Nanobody variants against ribosomal protein HS6-type

The target is ribosomal protein HS6-type (S12/L30/L7a) from Thermoanaerobacteraceae.

Target sequence: MRNDRFHSILGLAKKAGKLVSGSYSVEKYLKTRKVFLVVIAEDFSKRSSEKFIKLCEDKKVPYLVYSNKQDLGRAIGREIVGIIAITDEGFMKLLKEAAKGENYGGE

Starting nanobody, numbered sequentially rather than by an antibody scheme: QLQLVESGGGLVQAGGSMRLSCAASGTIRRMLVGWHRQAPGKQRELVAKILVGNTDYDDSVKGRFTISRDNTKNTVYLQMNSLKVEDTAVYYCAAIDGLSGFKEYWGQGTQVTVSS

Modelled complex:
Amino acid sequence: MRNDRFHSILGLAKKAGKLVSGSYSVEKYLKTRKVFLVVIAEDFSKRSSEKFIKLCEDKKVPYLVYSNKQDLGRAIGREIVGIIAITDEGFMKLLKEAAKGENYGGE
Amino acid sequence: QLQLVESGGGLVQAGGSMRLSCAASGTIRRMLVGWHRQAPGKQRELVAKILVGNTDYDDSVKGRFTISRDNTKNTVYLQMNSLKVEDTAVYYCAAIDGLSGFKEYWGQGTQVTVSS
Repeated sequence: MRNDRFHSILGLAKKAGKLVSGSYSVEKYLKTRKVFLVVIAEDFSKRSSEKFIKLCEDKKVPYLVYSNKQDLGRAIGREIVGIIAITDEGFMKLLKEAAKGENYGGE
Repeated sequence: QLQLVESGGGLVQAGGSMRLSCAASGTIRRMLVGWHRQAPGKQRELVAKILVGNTDYDDSVKGRFTISRDNTKNTVYLQMNSLKVEDTAVYYCAAIDGLSGFKEYWGQGTQVTVSS
């Protein structure tokens, strides 16, 4: 029951072809493509979360730990998704604004 | 600008317990928050960290220390049990915001002294 606007924007980004999901795709994109934001489910594994946070830090890519695997999956038409990379600046800005409306810190 | 203030330190007898608090001036719910310590003449070391619900500990404190968070108070705690003389240090709270360019926020520290 997270920010419904946040999940709606994720759905739009999926339909527009402006995100990739899953550990393999997100890691590949972080290493080879421009990624504007990584969204990590709150219930993603400790090991995977730590790996991707370190990779985001190394690549200077913003990240947000938010929502859960079931809700992220549902938002983009999958069953369970632990991690998403946003490949569009416009959608990154919309997601950042939606997360800020939920009193997410750091601006 | 986010501010972090540690409290709860002091003098305690070996074997005793103490709880440190790190109060934030704003939300830290989705930040990586850690407790670090620095003993005299030693390098600062990470003791425990918490990100949302995932916790991790240095081996020297596993089973004795517990990091936890109260998001309604924007406060992170370090419960320290079975304290040893070697736990004596200044304890610092730090938070890293992954959404705002990985800015680090540090508190000013609280002294913990464990006497035998």

All structures and binding effects here are computed, not measured, and may be mistaken.

Provided asparagine is present in place of Arg30, in CDR1, the binder's predicted hold on the target stays about the same. Arginine forms a salt bridge with target Glu42, hydrogen bonds to the Val65 backbone and rests against Tyr66 and Tyr104, but lies near the target's positive Arg2. Asparagine hydrogen bonds to Glu42 and the Val65 backbone and touches Val65. Shedding the repulsion may offset the lost contacts. The starting sequence remains the working design.

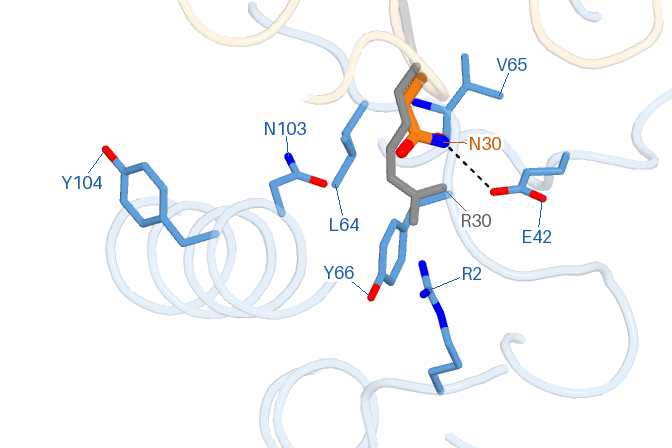
Asparagine (orange) in place of Arg30 (gray), with target residues including Arg2, Glu42 and Val65 in blue. These views use one predicted model apiece and draw its polar contacts as dashes; some don't hold up in repeat predictions, and the text doesn't count them.

With lysine in place of Asp97, in CDR3, the binder is predicted to grip the target worse. Aspartate has no lasting contact with the target, and the lysine variant cannot be placed reliably, so contacts do not explain the result. Reversing the charge might disturb the loop itself. Asp97 stays.

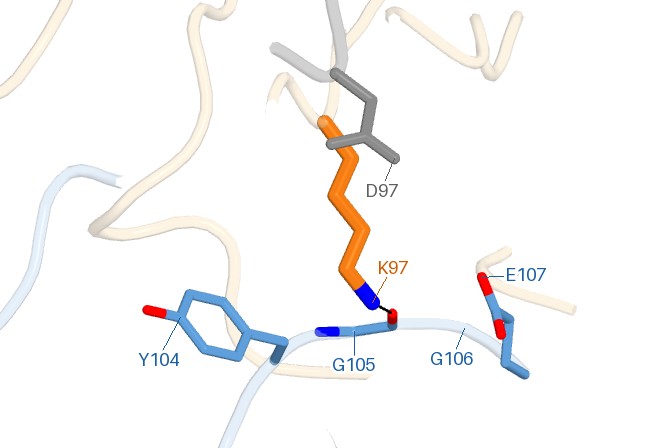
Lysine in place of Asp97, with target Tyr104, Gly105, Gly106 and Glu107.

Bearing isoleucine in place of Arg30, the binder is expected to bind less strongly. The modelled complex is too uncertain to assign new contacts. Isoleucine cannot reproduce arginine's polar bonds to target Glu42 and Val65, and its branching close to the backbone may hinder any compensating packing. The mutation is dropped.

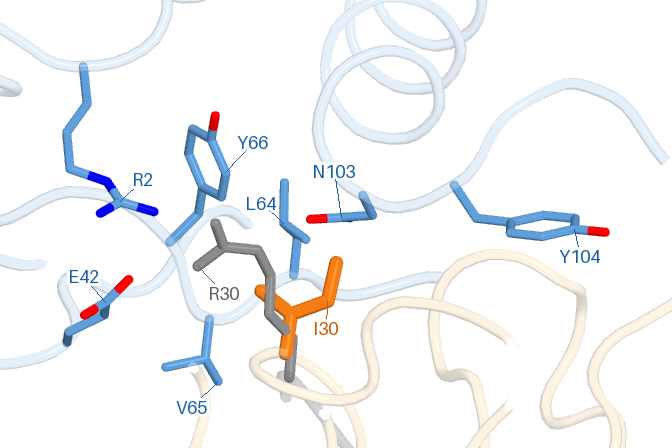
Isoleucine in place of Arg30, with target Glu42, Leu64, Val65 and Tyr66.

Once glutamate is introduced in place of Arg30, the design becomes a much weaker binder in the prediction. No dependable binding arrangement emerges. A plausible cause is that a negative side chain now faces target Glu42, turning the former attraction into repulsion. The working design is unchanged.

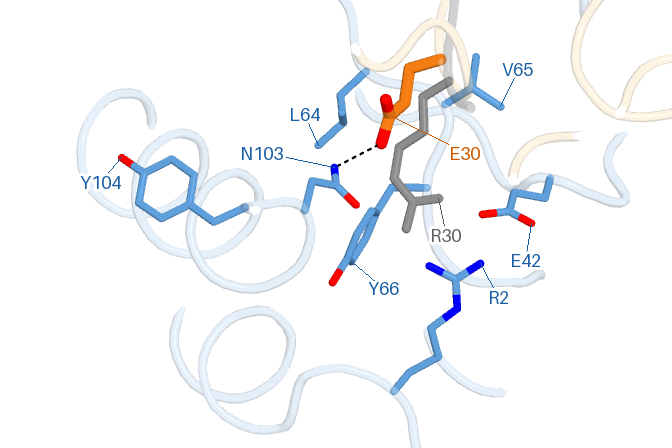
Glutamate in place of Arg30, with target Arg2, Glu42 and Val65.

With a change to histidine in place of Arg30, predicted affinity decreases sharply. How this variant sits on the target is unclear. The shorter, mostly neutral ring would probably give up the salt bridge to target Glu42, and it may fit poorly beside Tyr66. Histidine is not kept.

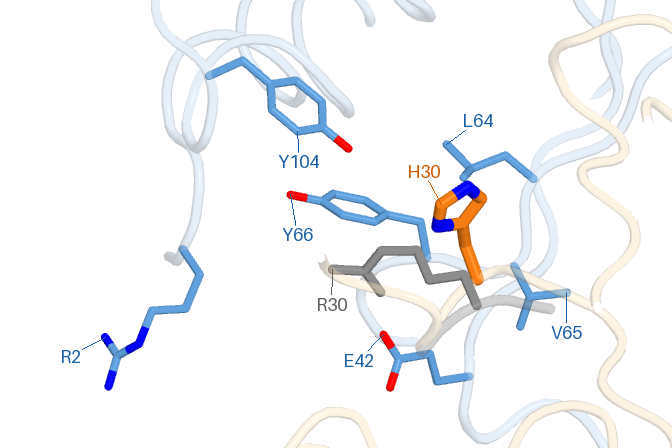
Histidine in place of Arg30, with target Glu42, Tyr66 and Tyr104.

Provided glutamate stands in place of Ser100, in CDR3, the binder's hold is predicted to tighten. Serine has no consistent partner, whereas glutamate forms salt bridges with Lys96 and Lys100 on a target helix. These lysines lie about a turn apart, which likely lets a long acidic side chain serve both. Elsewhere, binder Arg30 gains a hydrogen bond to target Asn103, and binder Arg29 no longer lies near target Arg2. Glu100 enters the working design.

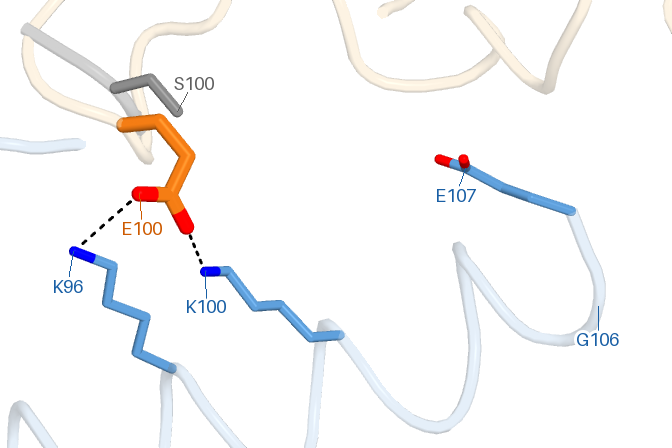
Glutamate in place of Ser100, with target Lys96 and Lys100.

With proline in place of Gly98, in CDR3, the modelled binder grips the target better. Glycine makes a backbone-to-backbone hydrogen bond with Tyr63 on a target strand, and proline trades it for packing against that residue. Binder Leu51 also reaches Tyr63, while binder Asn54 eases away from target Lys46. The added packing and a stiffer loop may outweigh the lost bond. Pro98 is carried forward.

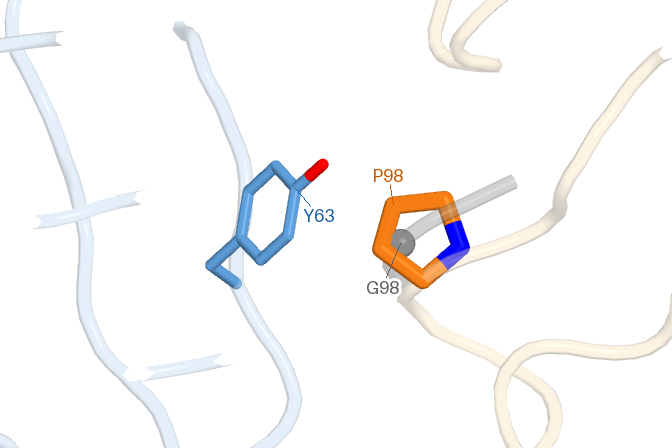
Proline in place of Gly98, with target Tyr63.

Bearing phenylalanine in place of Leu99, in CDR3, the binder is predicted to bind much less strongly. Leucine nestles against target Leu64 and Lys96. Phenylalanine keeps both and adds Leu37, while binder Arg29 and Arg30 pick up contact with target Tyr104. These gains do not account for the decline, though the rigid ring may be too bulky for the site. Leu99 stays.

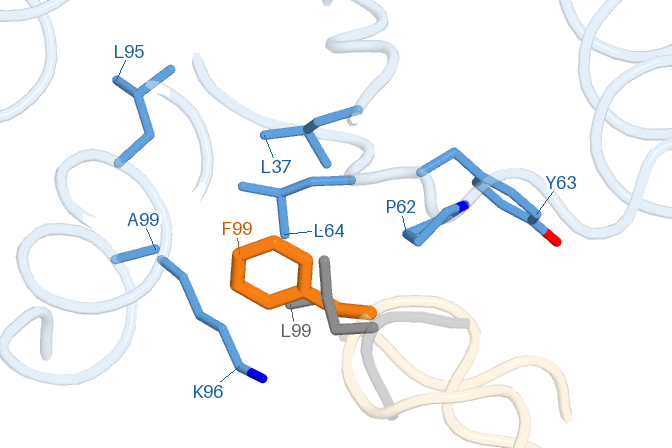
Phenylalanine in place of Leu99, with target Leu37, Leu64 and Lys96.

Once asparagine is introduced in place of Pro98, predicted binding is neither appreciably tighter nor weaker. Like proline, asparagine lies against target Tyr63. It also restores the main-chain hydrogen bond and bonds to the Tyr63 backbone through its side chain. Hydrogen bonding and rigidity may be comparable ways of securing this strand. The working design keeps proline.

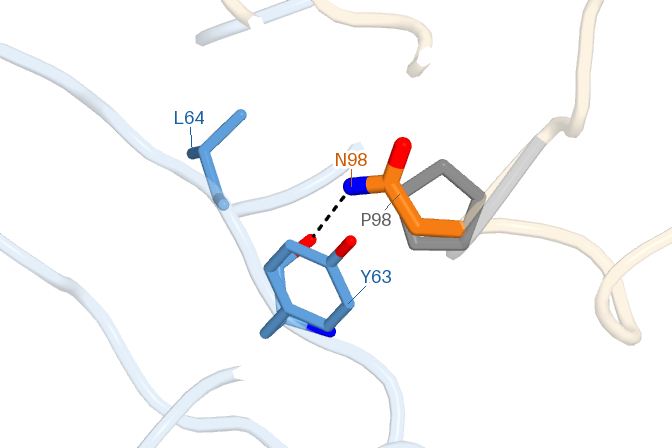
Asparagine in place of Pro98, with target Tyr63 and Leu64.

In the case of tyrosine in place of Pro98, affinity is expected to decrease steeply. Proline sits against target Tyr63, but the tyrosine variant has no trustworthy placement to compare with it. A large ring may crowd a spot where the two backbones come close. Proline is retained.

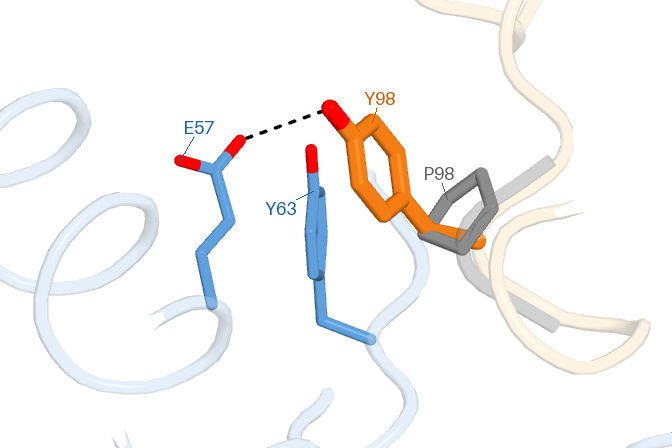
Tyrosine in place of Pro98, with target Glu57 and Tyr63.

Provided isoleucine is present in place of Leu51, in CDR2, the computed hold on the target tightens. Leucine touches target Ile53, on a helix, and Tyr63 and Val65, on the strand. Isoleucine keeps only the strand contacts, so no new partner explains the gain. Its branched shape may fit that hydrophobic surface better or steady CDR2. Ile51 joins the working design.

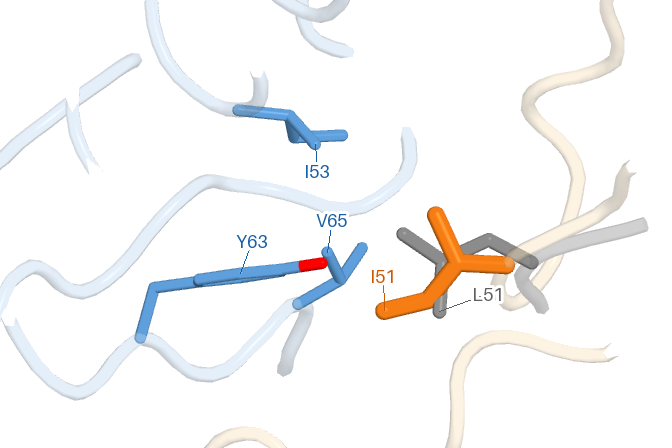
Isoleucine in place of Leu51, with target Ile53, Tyr63 and Val65.

With glutamate in place of Asn54, in CDR2, and isoleucine in place of Pro98, the binder is predicted to grip far worse. Asn54 only grazes target Lys46, Ser49, Ile53 and Val65, while glutamate settles against Ser49 and Ile53. Ile98 keeps target Tyr63 and adds Pro62. However, binder Ile51 loses target Val65, and binder Phe102 loses Tyr63. A charge beside hydrophobic Ile53 or extra bulk beside the strand could be responsible, but the effects cannot be separated. Neither mutation is kept.

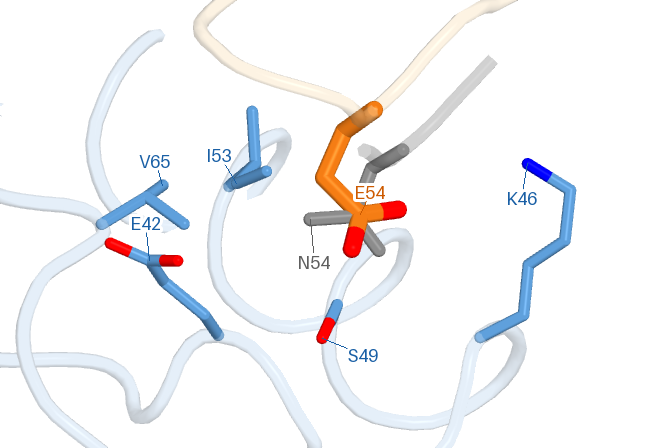
Glutamate in place of Asn54, with target Lys46, Ser49, Ile53 and Val65.

Bearing asparagine in place of Thr55, in CDR2, the binder is expected to bind far less strongly. The backbone of Thr55 hydrogen bonds to target Lys46, whereas asparagine makes no persistent contact. Binder Asn54 now leans on Lys46, but binder Arg30 loses its bonds to target Glu42 and Val65, and binder Ile51 leaves target Tyr63. Losses across both loops suggest a shift in how the binder sits. The mutation is dropped.

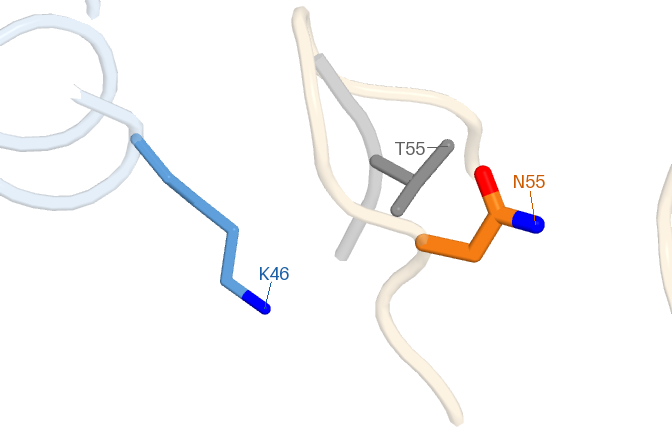
Asparagine in place of Thr55, with target Lys46.

Once leucine is introduced in place of Asn54, the design becomes a tighter binder in the prediction. Where asparagine merely brushes the target, leucine fits against Lys46 and Ser49 on its helix. A nonpolar side chain can cover the carbon portions of those residues without the cost of burying an amide, which may explain the benefit. Leu54 is carried forward.

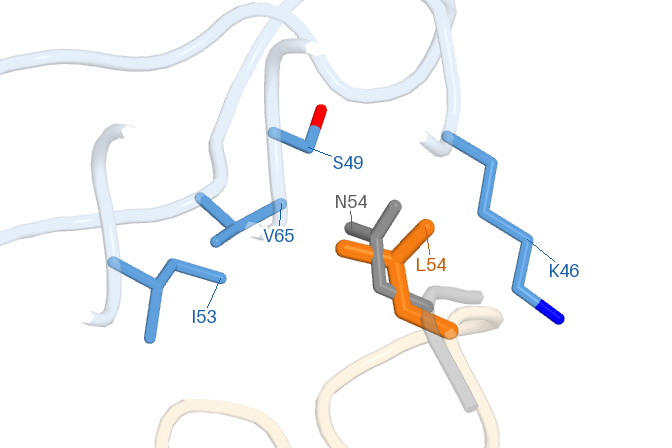
Leucine in place of Asn54, with target Lys46, Ser49, Ile53 and Val65.

In the case of leucine in place of Arg30 together with phenylalanine in place of Thr55, predicted affinity increases. In the working design at this stage, Arg30 contacts only target Leu64. Leucine adds Tyr66, Ala99 and Lys100, whose largely nonpolar surfaces plausibly suit it. Phe55 preserves the backbone hydrogen bond to target Lys46. Binder Arg29 gains a hydrogen bond to the target's Ala99 backbone, binder Leu99 reaches target Lys100, and binder Leu54 exchanges target Lys46 for Val65. Both mutations are kept, and neither can be credited alone.

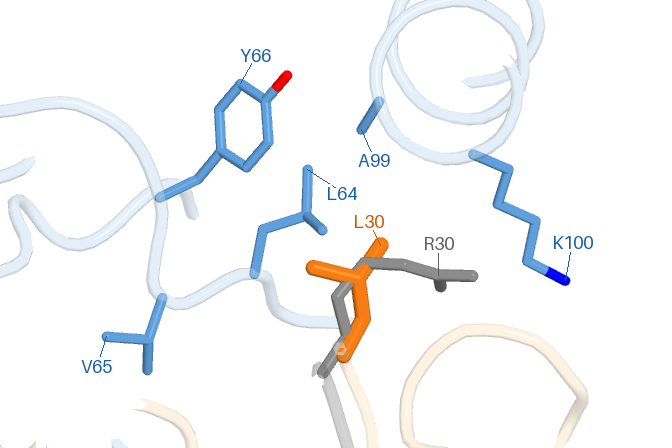
Leucine in place of Arg30, with target Leu64, Tyr66, Ala99 and Lys100.

Provided phenylalanine stands in place of Pro98, the binder's predicted hold loosens greatly. The new ring retains contact with target Tyr63 and extends to Glu57, while binder Phe102 loses those same partners. This suggests that the two rings compete for one surface. A new salt bridge between binder Asp97 and target Lys100 does not compensate, and Pro98 stays.

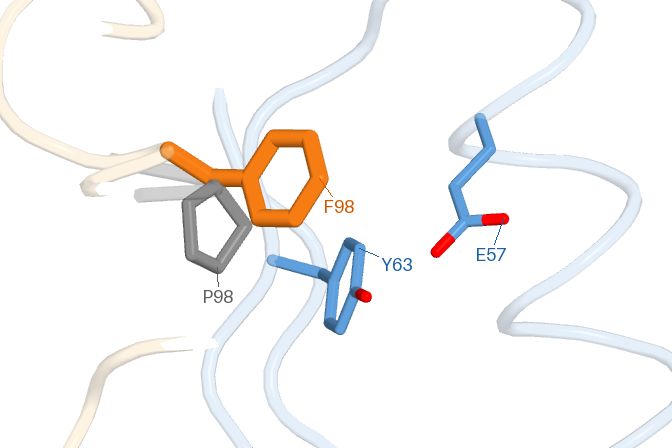
Phenylalanine in place of Pro98, with target Glu57 and Tyr63.

The best design overall carries Leu30, Ile51, Leu54, Phe55, Pro98 and Glu100. It is predicted to bind far better than the start, and its interface is modelled with confidence.

Final sequence: QLQLVESGGGLVQAGGSMRLSCAASGTIRLMLVGWHRQAPGKQRELVAKIIVGLFDYDDSVKGRFTISRDNTKNTVYLQMNSLKVEDTAVYYCAAIDPLEGFKEYWGQGTQVTVSS

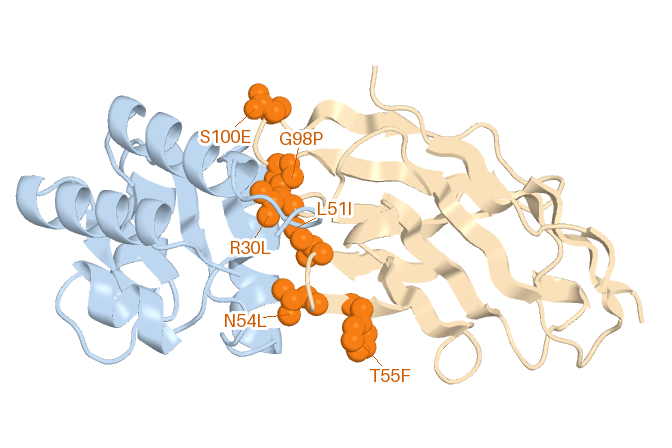
The final complex, with the target pale blue, the binder pale orange and side chains that differ from the start as orange spheres.

The predictions favor a binder that covers the target strand from Tyr63 to Tyr66 with moderately sized hydrophobic side chains. Binder Ile51 meets target Tyr63 and Val65, binder Val52 and Leu54 also cover Val65, and binder Leu30 and Leu99 span from Leu64 to the helix carrying Lys100. Position 98 does best with proline or asparagine, apparently leaving binder Phe102 room against target Glu57, Lys60, Val61 and Tyr63. Around this core, they favor glutamate at 100 facing target Lys96 and Lys100, and a backbone hydrogen bond from position 55 to target Lys46, available with threonine or phenylalanine. Leu30 and Phe55 are supported only as a pair, while arginine and asparagine serve about equally at 30 in the starting design.

The predictions disfavor aromatic rings at binder position 98, phenylalanine at 99, lysine at 97, asparagine at 55, the combination of Glu54 and Ile98, and isoleucine, glutamate or histidine at 30. A larger side chain that touches more of this target can still lower predicted affinity, so its fit and its effect on neighbouring contacts both need checking.